Nanobody variants against an Amycolatopsis 4'-phosphopantetheinyl transferase

Target, 4'-phosphopantetheinyl transferase: MTMWSPAWRQPSGALGERLEPGRDVHVWRIALARVLAPGDAYGLLGGLSEDELRRAAQFVVEEERIRFLASHVALRQVLACYTGAGPRAVGLTYDGGRPVLAGRTGLEFSLSRSGGLALVAVASGVRVGVDVEEVRPVDHTGLAERTLTVGEAAGVAGPETFFRYWACKEAALKADGTGLAGLPGPAFTLTGDDVVFTGTDRPEWTIRELGAGPRHAAALAVQARPVTVRAFDWLPAGAHQEGVPR

Starting nanobody (the first template), numbered sequentially: EVQLVESGGGVVQPGGSLRLSCAASGFTLSDYSMYWYRQAAGIERELIAAIIGNGVPIYVDSVKGRFTISRDNSENTMYLQMNSLRAEDTGLYYCAKPLDSSPMGPYLDTLLSWGQGTLVTVSS

Structure prediction before any mutation:
């Protein structure tokens, strides 16, 4: 009962056929700096909707705007692997400010980005949530008091442990769909060097830390037990085309 | 262009009530979590309430039970009903919109669009 530490592989084969409903979860790791760097940024941005471009324009800090654009370019390419349509044809709408697939596809996803890294979790027939947090200086004591249980907060000695709890809670709340109304649950304990989900209030769920890279805390939550997690590094367009089923 | 316009502030005695409005334009309010912050003189802005997800309200302890956040999606407007006001509630009240949304975003989001604020003064 420990952190998922997957081997991050290059995608291959028919990914949609390997996403067994209620059993499989695919997690994609995206180095955001690599998404729009290939020299055809205009072509890649052409895959985005007018609404996504309008949302991007709201970012005052250019680096954050580029990261938003990159995350959505990659998100659409990832989702296209499962929908069978091109990236532009992926229909996104919003539920409480979070992007969701339009229509009734049975496909579920969760997107998170922090710093230069993004994660996308994809599942079929079950809710999924993913969160990634660049570990950084924050008022971890004050934040822990407001967002964690008393027992969890007592174990937070620095920003790393705070973001580990935070990522687990965010992932769980995203999968649950209840938002902050679900705080301070679900509950976790620090057992040795692991943040461990107690399971008492969500017995059919799997919630674990996810090894996504140095200087990051990440977690995955899935409304299913047991689950198989497969992990992929997102690659520039050429690799996706070879591995994507039609 | 995104705009947030707060109104409804004023001078009120302790124990009194005010209702603040945040009229939104340039985006659909129900697509985002929306936040109320307040700023007392010489202090950083603090989150006091949020309406997130499918309309679920969140409050900090100091206002829980006294303040009610709501929204009217047909008017693209968010509200903050403030009852049993205290002197420590005095300050500028801002509505805010995140650039992205997350379930716990009200506590950690720093990328916010802000209104101009509306002043609430509670004095006897």
């Amino acid at each position: 009962m420990t952190m998922w530490s997957p081997a991050w592989r290059q995608p291959s084969g028919a990914l949609g056929e390997r996403l067994e409903p209620g059993r499989d979860v695919h997690v994609w790791r995206i180095a955001l700096a690599r998404v729009l760097a290939p020299g055809d940024a205009y072509g890649l941005l052409g895959g985005l909707s007018e609404d996504e471009l309008r949302r991007a324009a709201q970012f005052v800090v250019e680096e954050e705007r580029i990261r938003f654009l990159a995350s959505h370019v990659a998100l659409r390419q990832v989702l296209a692997c499962y929908t069978g349509a091109g990236p532009r044809a992926v229909g996104l709408t919003y539920d409480g400010g979070r992007p969701v697939l339009a229509g009734r596809t049975g496909l579920e996803f969760s997107l998170s980005r922090s710093g230069g890294l993004a994660l996308v979790a994809v599942a079929s027939g079950v809710r999924v949530g993913v969160d990634v947090e660049e570990v950084r200086p924050v008022d971890h004591t004050g934040l822990a008091e407001r967002t964690l249980t008393v027992g969890e907060a007592a174990g937070v000695a620095g920003p790393e442990t705070f973001f580990r709890y935070w990522a687990c809670k965010e992932a769980a709340l995203k999968a649950d769909g209840t938002g902050l109304a679900g705080l301070p649950g679900p509950a976790f304990t620090l057992t040795g060097d692991d943040v461990v989900f107690t399971g008492t209030d969500r017995p059919e769920w799997t919630i674990r830390e996810l090894g996504a890279g140095p200087r990051h805390a990440a977690a995955l939550a899935v409304q299913a037990r047991p689950v198989t997690v497969r992990a992929f590094d997102w690659l520039p367009a050429g690799a996706h085309q070879e591995g994507v089923p039609r | 262009e995104v705009q947030l316009v707060e109104s409804g502030g004023g001078v009120v005695q302790p124990g009194g009530s005010l209702r603040l409005s945040c009229a939104a334009s340039g985006f659909t309010l129900s697509d985002y979590s929306m936040y109320w912050y307040r700023q007392a003189a010489g202090i950083e802005r603090e989150l006091i309430a949020a309406i997130i997800g499918n309309g679920v309200p969140i409050y900090v302890d100091s206002v829980k039970g006294r303040f009610t956040i709501s929204r009217d999606n047909s008017e693209n407007t968010m509200y903050l009903q403030m009852n049993s006001l205290r002197a420590e509630d005095t300050g500028l009240y801002y509505c805010a919109k995140p650039l992205d949304s997350s379930p716990m975003g009200p506590y950690l989001d720093t990328l916010l669009s802000w209104g101009q604020g509306t002043l609430v003064t509670v004095s006897s």

All structures and binding outcomes described here were computed rather than measured.

1. The first mutant changed binder Asp100 to Trp in CDR3, removing a salt bridge with target Arg113. Predicted recognition of the target was poorer than in the template, which was kept. The mutant could not be placed reliably, but losing the charge pair was a likely cause.

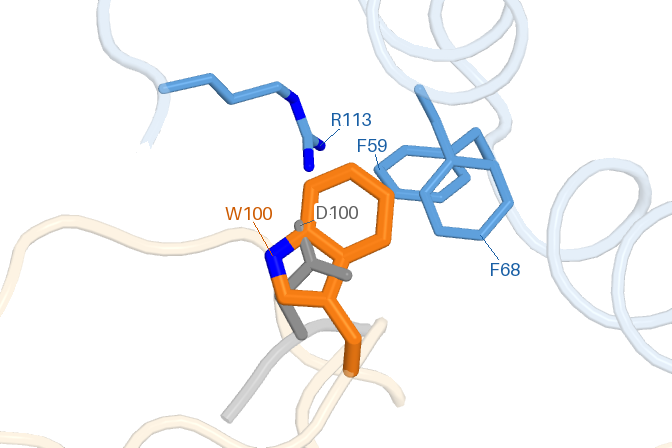
Asp100 to Trp (old side chain gray, new orange), overlaid on the template pose near target Phe59, Phe68 and Arg113 (blue). Throughout, dashed lines are the polar contacts of just the one model drawn; a bond that most other predictions lack is treated as absent in the text.

2. Binding was evaluated for Leu108 to Phe, at a CDR3 position that rested against target Phe163 and Trp166. The swap greatly hurt predicted binding and was dropped. No dependable complex emerged; a rigid ring may have fitted this aromatic patch less well than leucine.

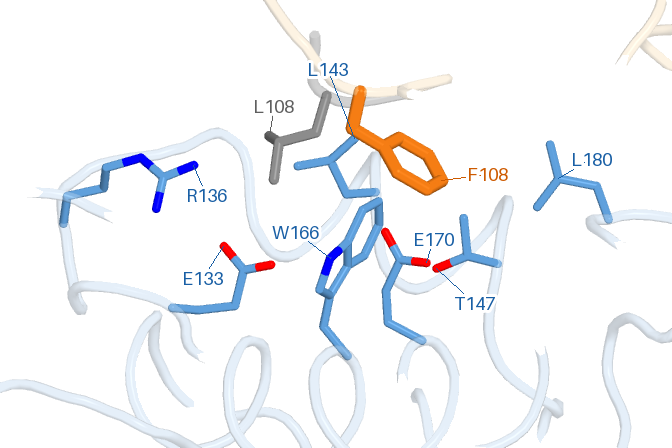
Leu108 to Phe, overlaid on the template pose near target Leu143 and Trp166.

3. Met104 to Gly replaced a CDR3 residue that contacted target Thr147, Trp166, Lys169, Glu170, Leu173 and Leu183, and whose backbone hydrogen-bonded to Glu170. Introducing it sharply decreased predicted affinity, so the template stood. The binding mode was uncertain, but glycine presumably left the methionine's pocket empty.

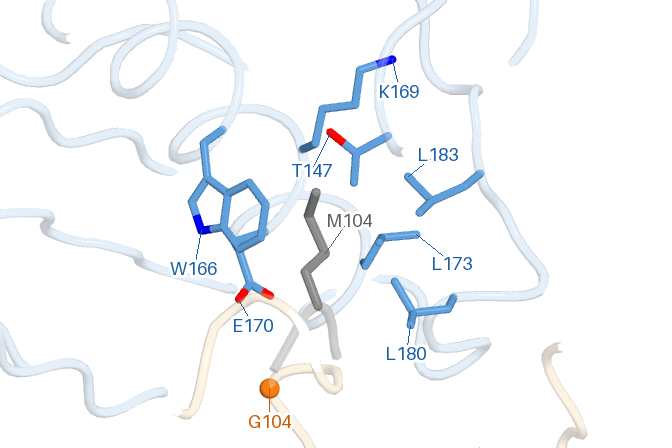
Met104 to Gly, overlaid on the template pose near target Trp166, Glu170 and Leu173.

4. Leu111 to Asn altered a CDR3 residue lying against target Phe59 and Glu64. Bearing this swap, the binder was predicted to bind less strongly, and leucine stayed. New contacts could not be assigned, though a small polar amide probably covered the phenyl ring poorly.

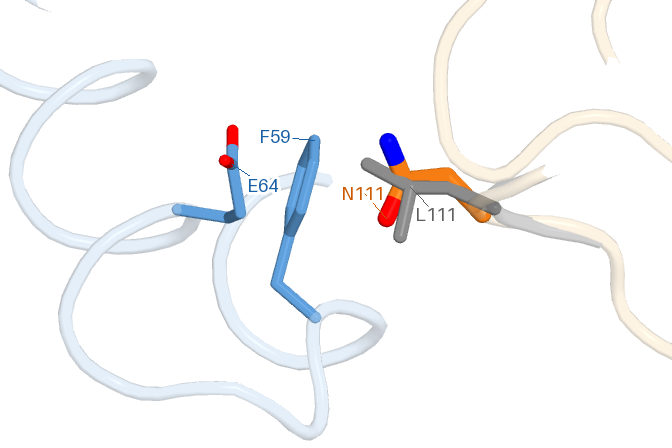
Leu111 to Asn, overlaid on the template pose near target Phe59 and Glu64.

5. Leu99 to Glu changed a CDR3 residue that touched target Gln58 and Phe59. Computed affinity turned out much lower, and the swap was discarded. The modelled geometry was unreliable, but burying a carboxylate beside an aromatic ring was probably costly.

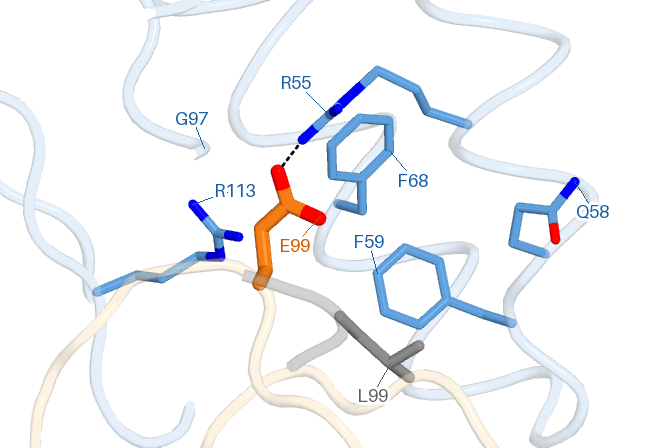
Leu99 to Glu, with target Gln58 and Phe59.

6. This mutant combined Val56 to Phe in CDR2 with Pro106 to Ser in CDR3. The valine touched target Ala181, whereas the proline made no lasting contact. Predicted recognition was far poorer than in the template, and neither swap was kept. No clear placement emerged. Crowding by the ring or a loosened loop could have been responsible, but the two were not separated.

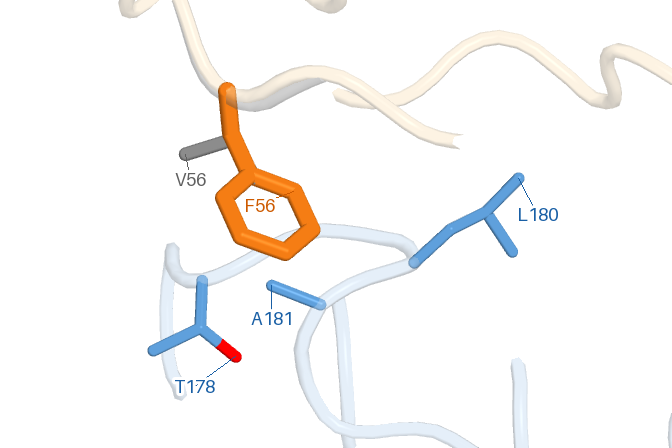
Val56 to Phe, overlaid on the template pose near target Leu180 and Ala181.

7. Binding was evaluated for Gly105 to Lys together with Leu108 to Trp, both in CDR3. The glycine grazed target Glu170, and the leucine met target Phe163 and Trp166. The pair severely hurt predicted binding and was dropped. With no trustworthy structure, excess bulk at either position remained only a plausible explanation.

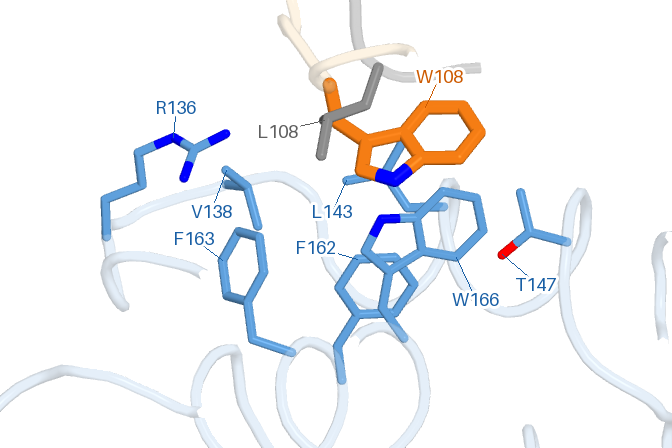
Leu108 to Trp, with target Leu143, Phe163 and Trp166.

8. Lys97 to Arg was paired with Leu108 to Ile in CDR3. The lysine hydrogen-bonded to target Gln58, while the leucine lay against target Phe163 and Trp166. Introducing both decreased predicted affinity, leaving the template in place. The new contacts were unresolved, and this mutant alone could not distinguish the effect of a larger cation from that of altered branching.

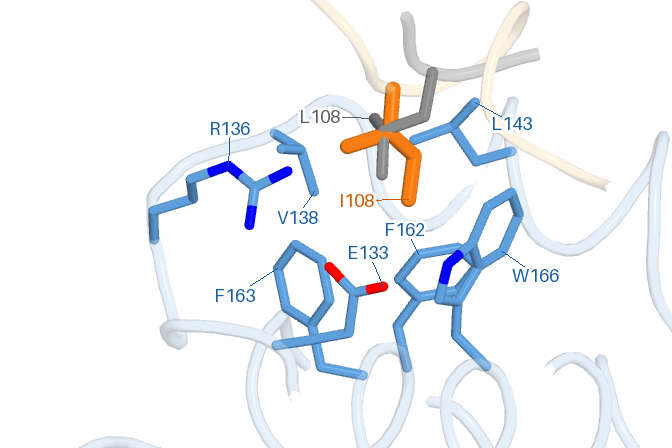
Leu108 to Ile, with target Leu143, Phe163 and Trp166.

9. Thr110 to Arg changed a CDR3 residue with no consistent partner on the target. Bearing this swap, the binder was predicted to bind more strongly and became the template. Arg110 formed a salt bridge with target Glu133. The longer side chain apparently gained enough from this pairing to offset the nearby positive charge of target Arg136.

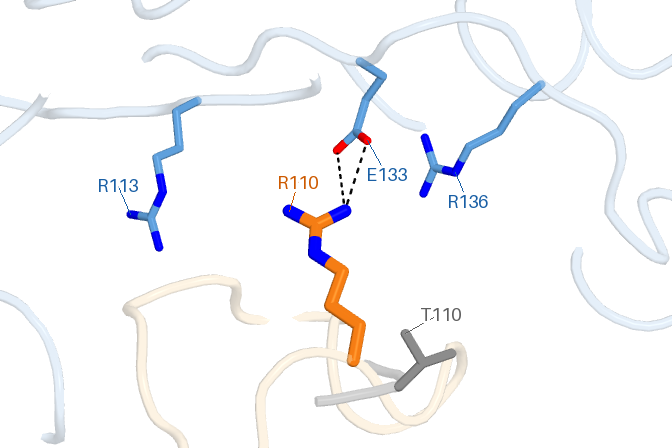
Thr110 to Arg, with target Arg113, Glu133 and Arg136.

10. Asp100 to Ile replaced a CDR3 aspartate that, in this template, only brushed target Arg113. Predicted affinity turned out far lower, and aspartate was retained. The complex was poorly defined. As with tryptophan, the result suggested that a small acidic residue suited the arginine's surroundings better than a hydrophobic one.

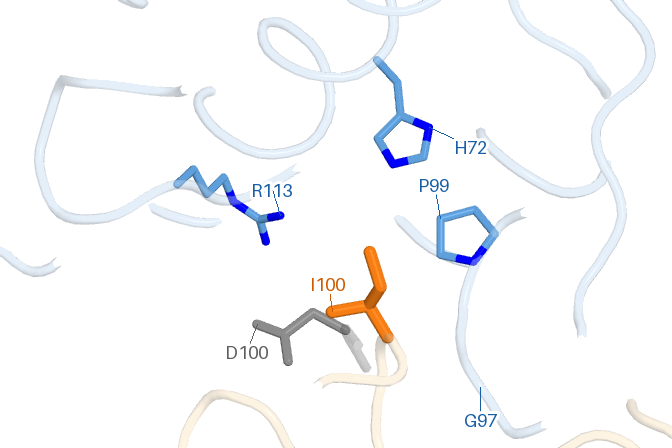
Asp100 to Ile, overlaid on the template pose near target His72 and Arg113.

11. Leu111 to Tyr revisited the binder position beside target Phe59 and Glu64. Predicted recognition improved, and this mutant, still carrying Arg110, became the template. Tyr111 lay against target Phe59 and Arg113, while binder Pro103 lost contact with target Glu170. The ring probably supplied a broad packing surface that asparagine had lacked.

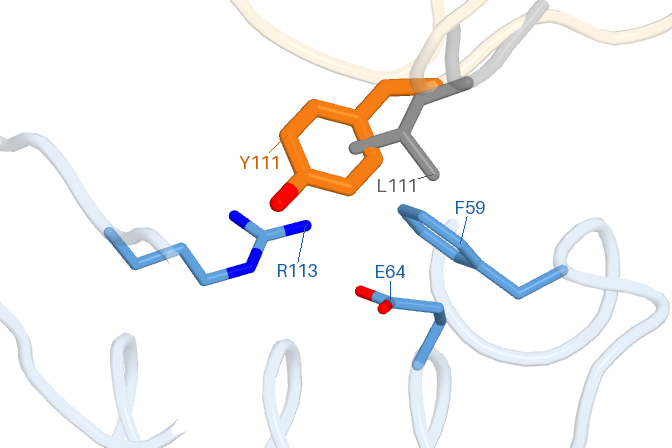
Leu111 to Tyr, with target Phe59, Glu64 and Arg113.

12. Binding was evaluated for Met104 to Glu, at the binder residue lodged among target Trp166, Glu170, Leu173 and their neighbours. The swap greatly hurt predicted binding and was discarded. No reliable arrangement was found, but a largely nonpolar pocket bordered by a glutamate was unlikely to welcome another negative charge.

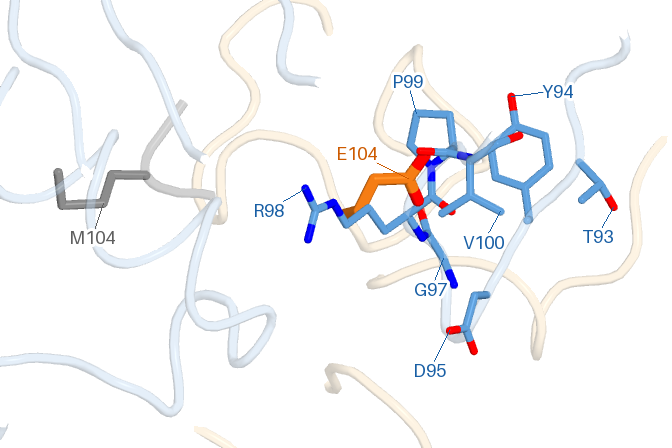
Met104 to Glu, overlaid on the template pose, with target Tyr94, Asp95 and Arg98.

13. Lys97 to Arg was next made alone, at the binder residue hydrogen-bonded to target Gln58. Introducing it left predicted affinity about unchanged, and the template kept lysine. Arg97 lacked that bond and sat near the like-charged target Arg55, but binder Ser113 gained a hydrogen bond to Gln58, perhaps compensating. This pointed to Ile108 as the liability in mutant 8, although the templates differed.

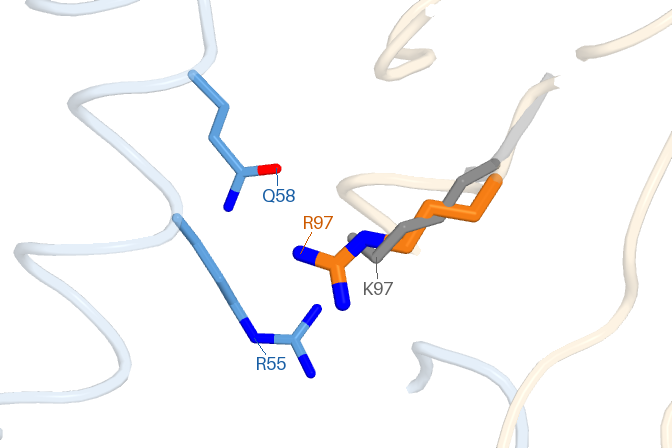
Lys97 to Arg, with target Arg55 and Gln58.

14. Leu99 to Phe enlarged the binder side chain resting on target Gln58 and Phe59. With this swap, the binder was predicted to bind much less strongly, so leucine stayed. Phe99 kept only the Phe59 contact, and neighbouring Asp100 lost its salt bridge with target Arg113. Together with the glutamate mutant, this suggested that both leucine's shape and its nonpolar character mattered.

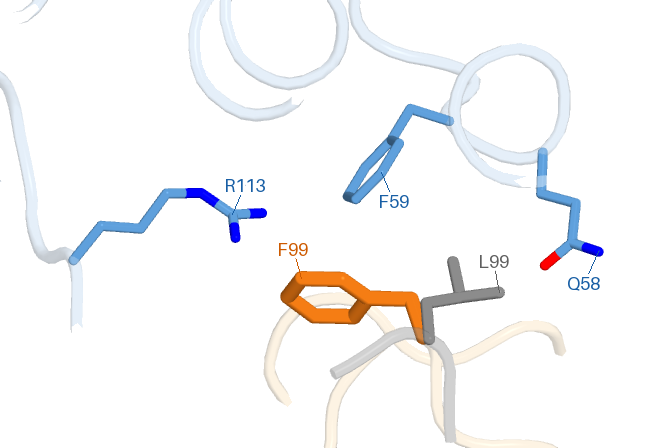
Leu99 to Phe, with target Gln58, Phe59 and Arg113.

15. Ser33 to Asp in CDR1 accompanied Ser102 to Gly in CDR3. Ser33 had no stable contact, and Ser102 hydrogen-bonded to target Glu170. Predicted affinity turned out far higher, and both swaps entered the template. Asp33 formed a salt bridge with target Arg98 and settled against target Gly96, with a hydrogen bond between their backbones. Gly102 only skimmed target Arg98, Glu170 and Lys174. Elsewhere, binder Asp31 regained a backbone hydrogen bond with target Gly97, Asp100 gained packing against target Phe59 and Arg113, and Arg110 lost its bridge to target Glu133. The new charge pair plausibly helped, as might a more flexible CDR3, but neither swap was tested alone.

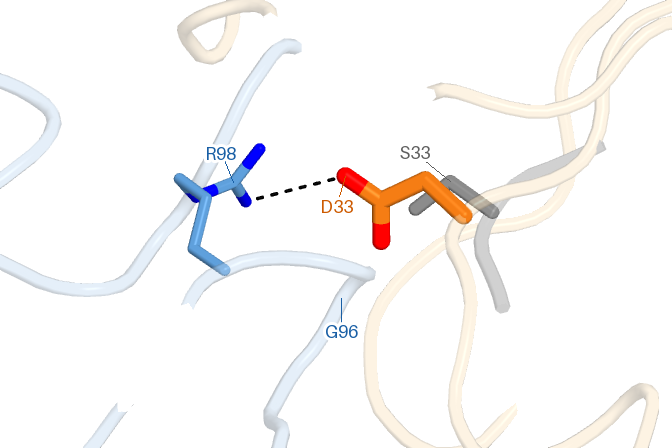
Ser33 to Asp, with target Gly96 and Arg98.

16. This mutant carried Leu99 to Tyr and Tyr107 to Asp in CDR3. Leu99 touched target Gln58 and Phe59, and Tyr107 lay across target Arg146, Thr147 and Leu180. Predicted recognition was far poorer than in the template, which was retained. The binder's position was uncertain; either a ring at 99 or lost packing at 107 could have contributed.

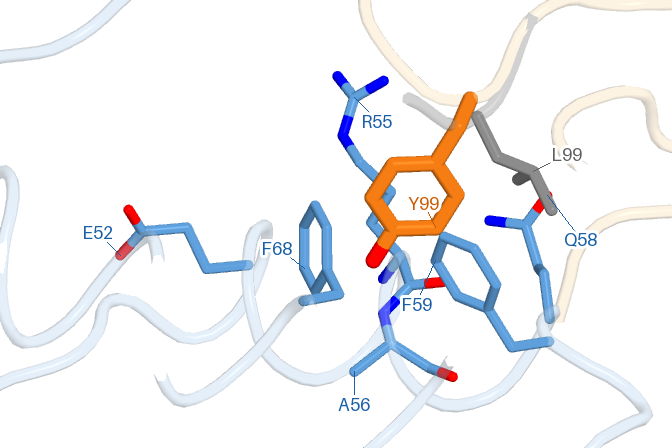
Leu99 to Tyr, overlaid on the template pose near target Gln58 and Phe59.

17. Binding was evaluated for Tyr107 to Thr, at the binder residue covering target Arg146, Thr147 and Leu180. The swap strongly hurt predicted binding and was dropped. Its contacts could not be established, but threonine was probably too short to span that surface.

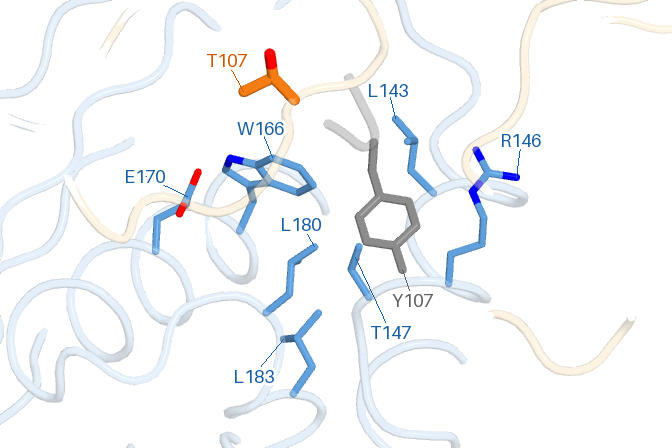
Tyr107 to Thr, overlaid on the template pose near target Arg146, Thr147 and Leu180.

The best design was mutant 15, which carried Ser33 to Asp, Ser102 to Gly, Thr110 to Arg and Leu111 to Tyr. Its predicted binding was far better than that of the starting nanobody, and its interface was modelled with confidence.

Final sequence: EVQLVESGGGVVQPGGSLRLSCAASGFTLSDYDMYWYRQAAGIERELIAAIIGNGVPIYVDSVKGRFTISRDNSENTMYLQMNSLRAEDTGLYYCAKPLDSGPMGPYLDRYLSWGQGTLVTVSS

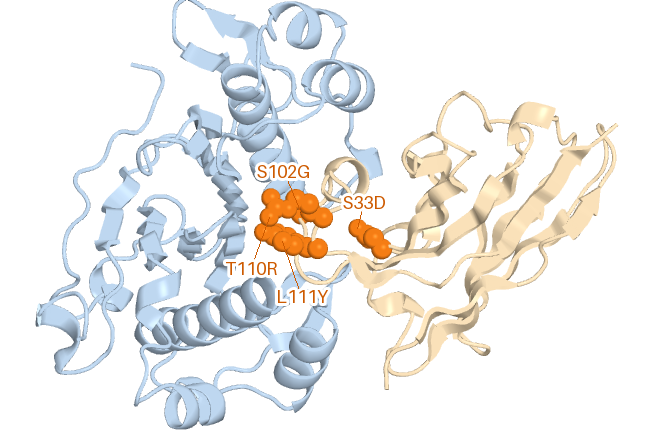
The final complex, with the target pale blue, the binder pale orange and side chains differing from the start as orange spheres.

Overall, the predictions favored a CDR3 with closely fitted hydrophobic side chains: Met104 in the pocket around target Trp166 and Leu173, Leu99 against target Gln58 and Phe59, Leu108 against target Leu143 and Trp166, and Tyr107 across target Arg146, Thr147 and Leu180. At binder position 111 they preferred tyrosine, which in the final model contacted target Phe59 and Arg113 and hydrogen-bonded to target Glu64.

Around this core they favored complementary charges. Binder Asp100 paired with target Arg113, and Asp33, tested only alongside Gly102, paired with target Arg98. Binder Arg110 reached a target glutamate, first Glu133 and finally Glu64. Binder position 97 accepted either lysine or arginine.

The predictions disfavored removing or acidifying the binder's side chain at 104, glutamate at 99, aromatic rings at 99 or 108, hydrophobic residues at 100, and small polar residues at 107 or 111.